The target was UPF0201 protein APZ16_06215 from Candidatus Hadarchaeia, possibly a single domain of it.

Target sequence: MVLKLRVEAEVRPTESREKVEAAVKRIFPTLNLELVGQRLVGEASDVGALSQFHRLLRQQAILDTARSVLLANKRGNATHFMLNKQVAFVGRISFTEGESPLGPISVSLEAPNIDLLIDYLAPKTREGKPIVEIEPQALQD

Starting minibinder sequence: SSVEILRKFYDRLYDELAELNEEEGLSYEDLQLFSRVMDGGGEEKIEKVKNKRFREFTARSYSELQEIEREIRENQ

All structures and binding changes described here were computed, not measured.

The first variant changed binder N to Q at position 21, in helix 1, and S to Q at position 61, in helix 4. N21 had rested on target V90, while S61 had no stable contact. As a result of these changes, predicted affinity increased, and the variant became the parent sequence. Q21 still met V90 and Q61 stayed off the interface, while binder L13 and Y28 gained packing against target Q86 and I93, respectively. Neither change could be credited alone.

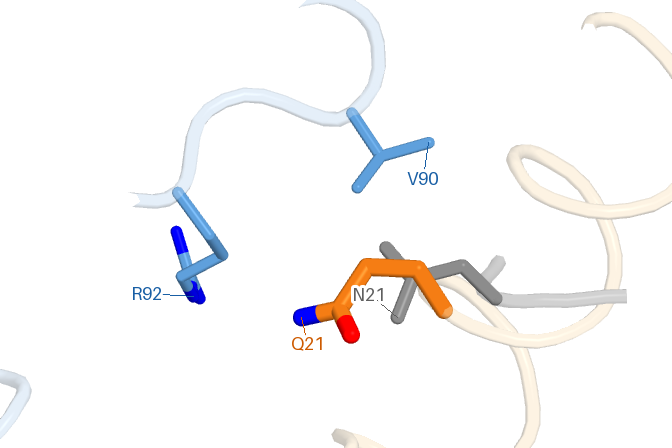
N to Q at binder position 21 near target V90 and R92, with the old side chain gray, the new one orange and target residues blue. The close-ups each come from a single predicted structure, whose polar contacts are dashed; the text counts only contacts that most of the models share.

Binder L17, which lay against target Q86 and V90, was changed to N. In the parent sequence, this seemed highly unfavorable to predicted binding. N17 only grazed those residues, suggesting that a short polar amide could not replace leucine's nonpolar surface.

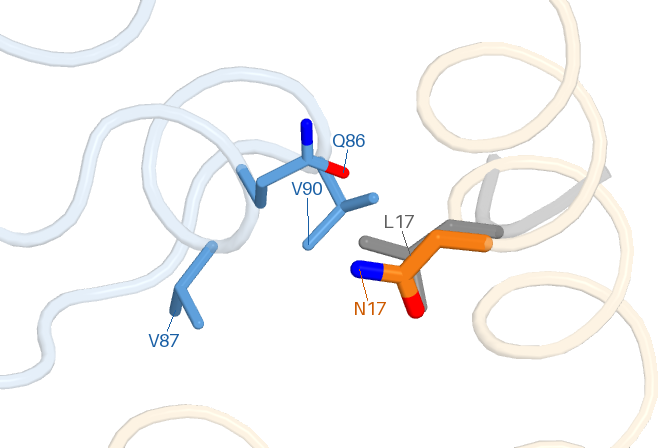
L to N at position 17, with target Q86, V87 and V90.

The same leucine, seated on target Q86 and V90, was next changed to F. This variant gave a predicted affinity gain and became the parent sequence. F17 kept both contacts and reached target V87, although binder Y14 lost a hydrogen bond to target E15. The larger hydrophobic ring probably covered the valine patch more completely.

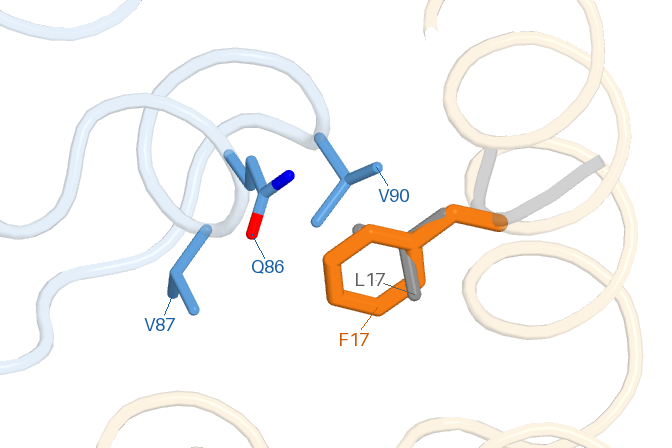
L to F at position 17, with target Q86, V87 and V90.

R to Y at position 7 was combined with Q to Y at position 21. Binder R7 had touched target T14 and hydrogen-bonded to the backbone of P13 and E15, while Q21 lay on target V90. When both changes were introduced, the modelled complex was weaker. Y7 lay along target T14, E15 and S16 without the backbone bonds, and Y21 added packing and a hydrogen bond to target R92. The lost bonds or the bulk at position 21 could have been responsible.

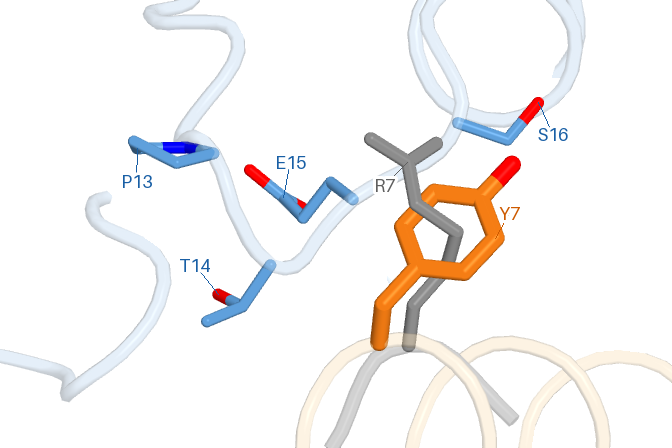
R to Y at position 7, with target P13, T14, E15 and S16.

Another variant changed D to Q at position 11 and Q to L at position 21. Binder D11 had formed a salt bridge and a backbone hydrogen bond with target K19, and Q21 had contacted target V90. As a result of the pair, predicted affinity decreased sharply. Q11 merely rested against K19, L21 touched target V90 and R92, and binder S35 lost its hydrogen bond to target N84. Removal of the charge pair was a plausible cause, but was not tested separately.

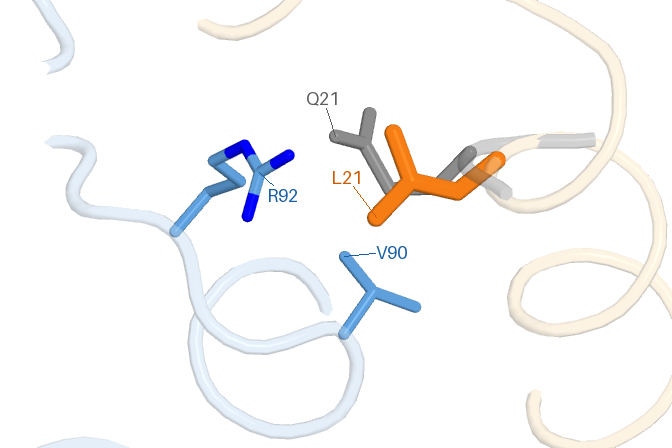
Q to L at position 21, with target V90 and R92.

In helix 2, binder L31, which packed against target V87 and R92, was changed to K. This appeared strongly unfavorable to predicted binding. K31 kept both neighbors, but probably placed its positive charge poorly, between a nonpolar valine and a like-charged arginine. The salt bridge from binder D11 to target K19 also disappeared.

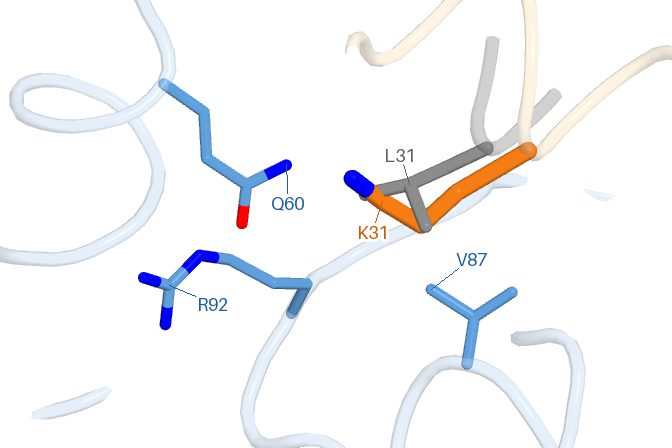
L to K at position 31, with target Q60, V87 and R92.

Y to E at position 14 replaced a helix 1 ring that lay against target K19, Q86 and F89. The variant showed a gain in predicted affinity and became the parent sequence. E14 remained against K19 and F89 but left Q86. A negative charge near the lysine may have helped, although no salt bridge from E14 was seen.

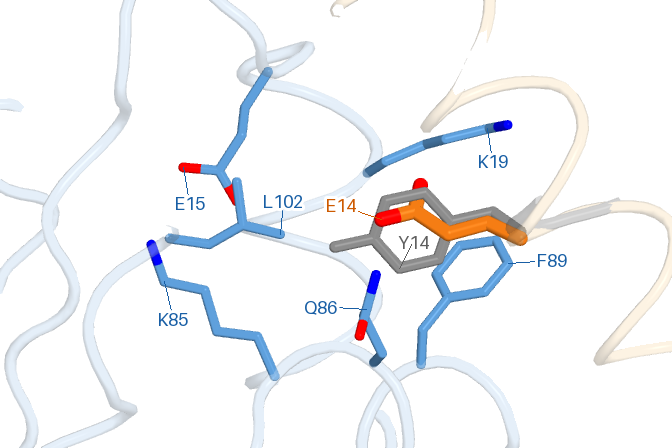
Y to E at position 14, with target E15, K19, K85, Q86, F89 and L102.

Binder F34, a helix 2 residue resting on target Q86, was changed to I. When this change was introduced, the predicted complex was weaker. I34 made no lasting contact, presumably because the shorter, branched side chain could not span the gap to Q86.

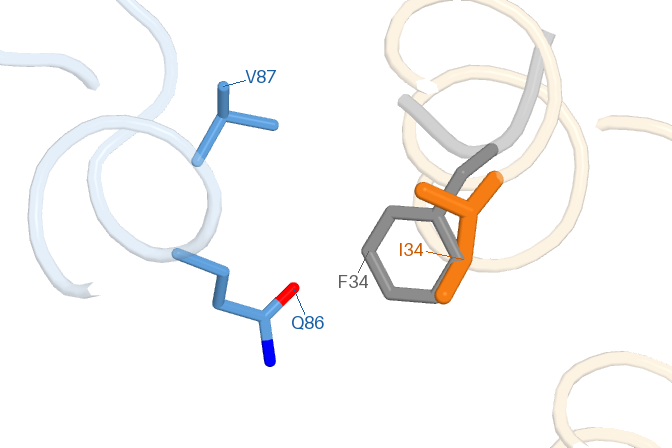
F to I at position 34, with target Q86 and V87.

R to Y at position 36 altered a helix 2 residue with no persistent target contact. Following this change, predicted affinity held, and the parent sequence was retained. Y36 did not engage the target either, which probably explained the indifference.

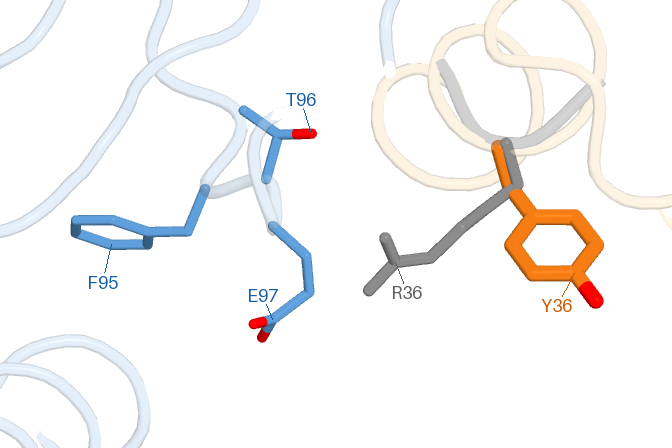
R to Y at position 36, with target F95, T96 and E97.

Binder S35, which touched and hydrogen-bonded to target N84, was changed to V. This seemed inconsequential for predicted binding and was not carried forward. V35 kept the packing without the hydrogen bond, suggesting that the bond contributed little or that nonpolar contact compensated.

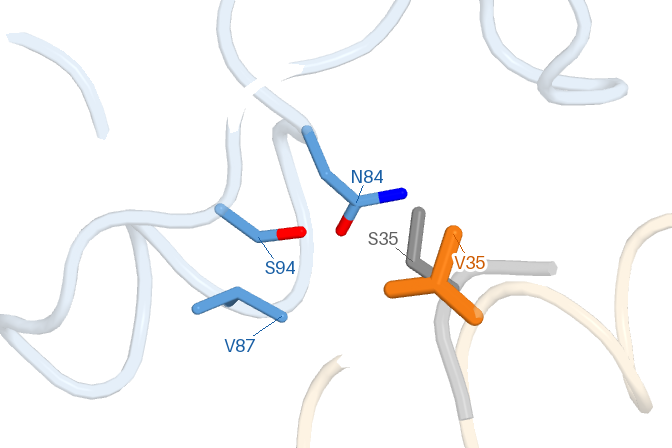
S to V at position 35, with target N84, V87 and S94.

F to H at position 17 replaced the ring covering target Q86, V87 and V90. This variant produced a large loss in predicted affinity. H17 retained only V90, and binder S35 lost its hydrogen bond to target N84. As with asparagine, a smaller and more polar side chain appeared to suit this patch badly.

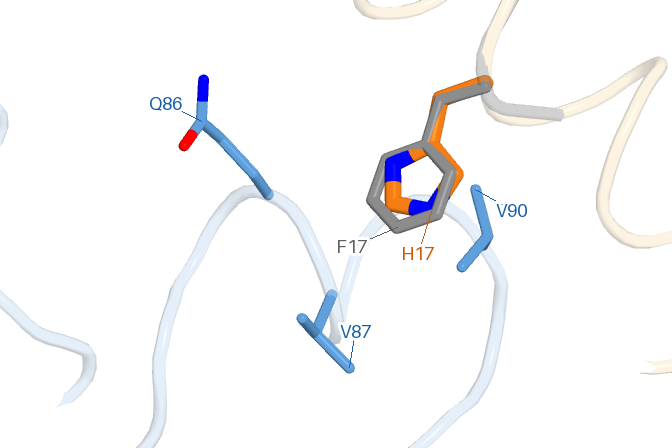
F to H at position 17, with target Q86, V87 and V90.

R to Y at position 7 was then tested alone, in a parent sequence where R7 simply lay against target T14. When it was introduced, the modelled complex was essentially no different, and R7 was kept. Y7 spread over target T14, E15 and S16 without evident benefit. This cast suspicion on Y21 in the earlier pair, although the parent sequence and the contacts of R7 had since changed.

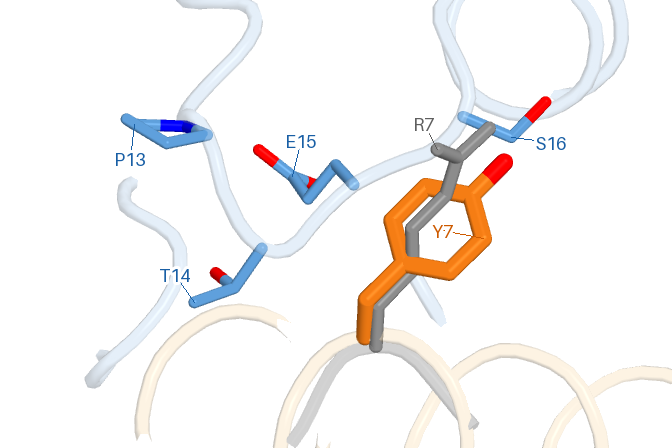
R to Y at position 7, with target P13, T14, E15 and S16.

V to L at position 3 was paired with Y to I at position 28. Binder V3, in helix 1, had touched target P13, and Y28, in helix 2, had rested on target I62 and I93. As a result of these changes, predicted affinity fell steeply. L3 kept its contact, whereas I28 only brushed the target, and binder F17, F34 and S35 lost packing against target V87, Q86 and N84, respectively. Loss of the tyrosine's reach was the likelier cause, though it was not isolated.

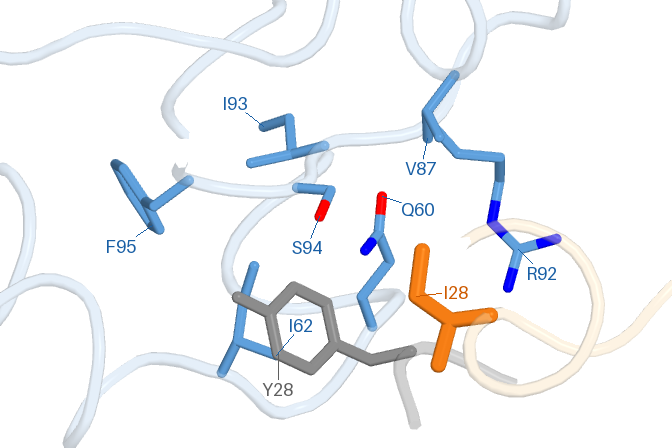
Y to I at position 28, with target Q60, I62, V87, R92, I93, S94 and F95.

The next variant changed R to N at position 7 and R to L at position 36. Binder R7 had contacted target T14, while R36 had no regular partner. Together, the changes appeared very unfavorable to predicted binding. The binder shifted, with N7 hydrogen-bonding to target S16 and touching K19, and L36 remaining free. Binder V3 and Y10 lost target P13 and L102, respectively. Since tyrosine had been tolerated at each position, a long side chain at position 7 may have helped seat helix 1, but an effect of L36 was not excluded.

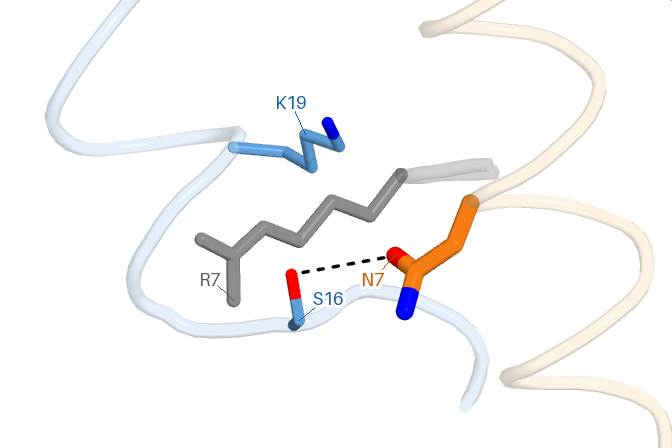
R to N at position 7, with target S16 and K19 and the old binder overlaid on the new pose.

F to W at position 17 was combined with M to F at position 38. Binder F17 had covered target Q86, V87 and V90, and M38, in helix 2, had skimmed target Q86 and P101. The variant showed a large predicted affinity loss. W17 kept the packing and added a hydrogen bond to the Q86 backbone, and F38 settled on P101. However, binder Y28 left target I93, and binder S35 lost its hydrogen bond to target N84. Either larger residue may have displaced helix 2.

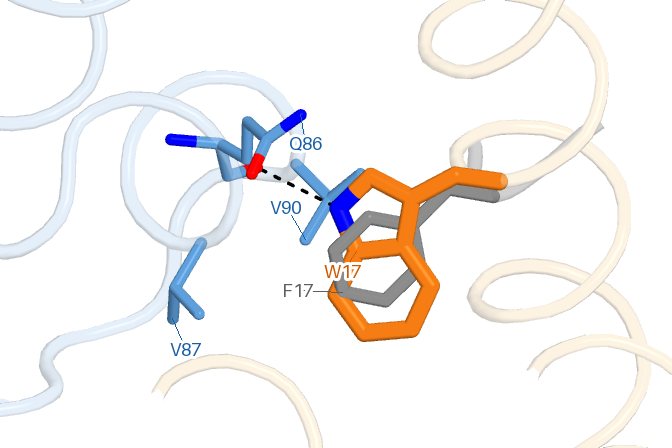
F to W at position 17, with target Q86, V87 and V90.

L to T changes were made at positions 6 and 31, where the binder's leucines had met target T14 and target V87 and R92, respectively. When both were introduced, the modelled complex was much weaker. T6 still touched T14, but T31 no longer held any target contact. Together with the lysine result, this suggested a need for a sizeable nonpolar residue at position 31, although T6 may have contributed.

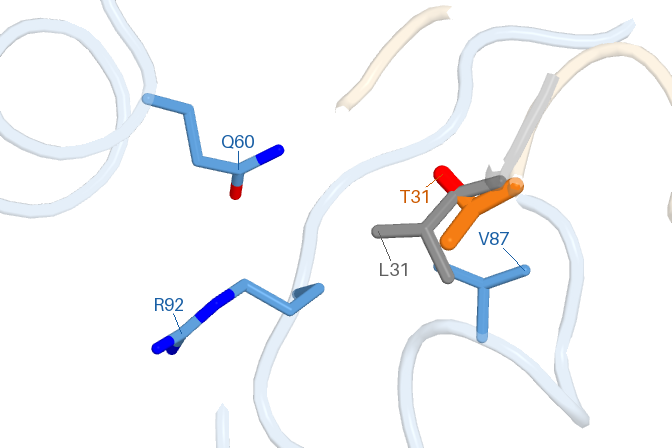
L to T at position 31, with target Q60, V87 and R92.

Binder D39, in helix 2, hydrogen-bonded to target S100 and lay against S100 and P101. After a change to A, predicted affinity held, and the parent sequence was retained. A39 touched target E99 instead, implying that the original contacts with this loop added little.

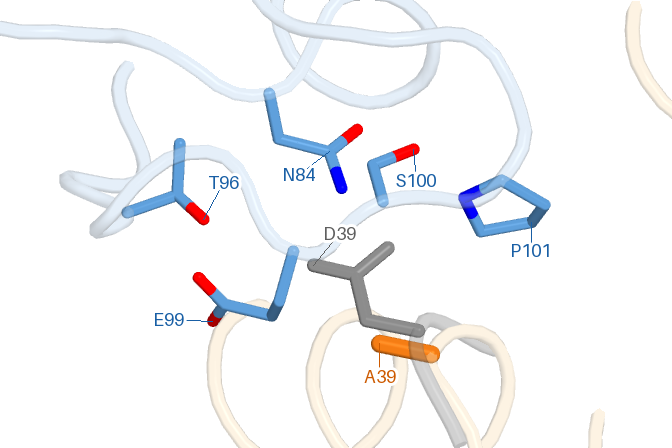
D to A at position 39, with target N84, T96, E99, S100 and P101.

Binder Q21, which rested on target V90, was changed to E. This seemed to make little difference to predicted binding and was not adopted. E21 kept V90 and formed a salt bridge with target R92. The cost of stripping water from the charges may have offset their attraction.

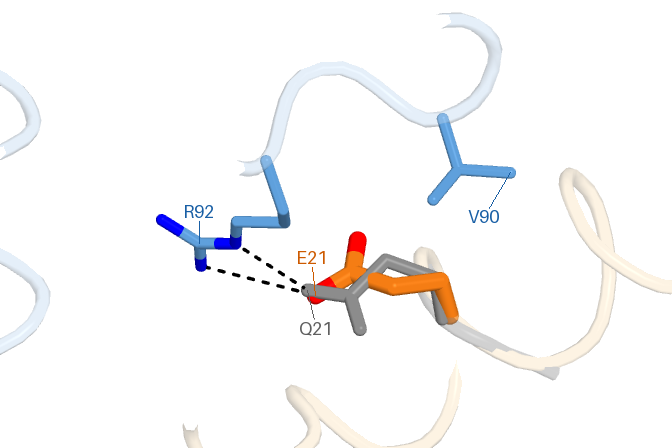
Q to E at position 21, with target V90 and R92.

Y to W at position 28 replaced the binder ring lying on target I62 and I93. This variant gave a loss in predicted affinity. W28 retained only I62, and binder L31 lost contact with target V87. The broader indole probably fitted less well and disturbed nearby packing.

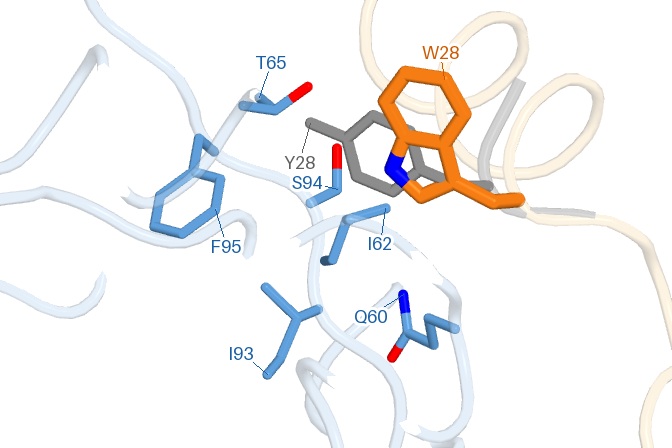
Y to W at position 28, with target Q60, I62, T65, I93, S94 and F95.

The best design carried Y to E at position 14, L to F at position 17, N to Q at position 21 and S to Q at position 61. Its interface was modelled with confidence, and its predicted binding was far better than that of the starting design.

Final sequence: SSVEILRKFYDRLEDEFAELQEEEGLSYEDLQLFSRVMDGGGEEKIEKVKNKRFREFTARQYSELQEIEREIRENQ

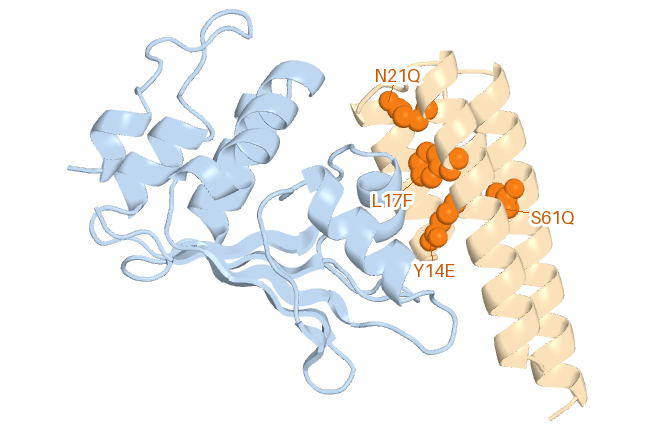
The final complex, with the target pale blue, the binder pale orange and side chains differing from the start shown as orange spheres.

Overall, the predictions favored well-fitted packing from binder helices 1 and 2 around target Q86, V87 and V90. Phenylalanine was preferred at binder position 17, with leucine at 31 against target V87 and R92, phenylalanine at 34 against target Q86, and tyrosine at 28 against target I62 and I93. Near target K19, they favored an acidic binder surface: glutamate at 14, alongside the salt-bridging aspartates at 11 and 15, although neither aspartate was tested alone. Binder position 21 accepted glutamine or glutamate, position 7 accepted arginine or tyrosine, and positions 35, 36 and 39 each tolerated a single change.

The predictions disfavored small polar residues at binder position 17, lysine at 31, isoleucine at 34 and tryptophan at 28. Paired changes also argued, less firmly, against shorter side chains at 7, 28 and 31 and added bulk at 17 or 38. New hydrogen bonds or salt bridges did not by themselves ensure tighter predicted binding.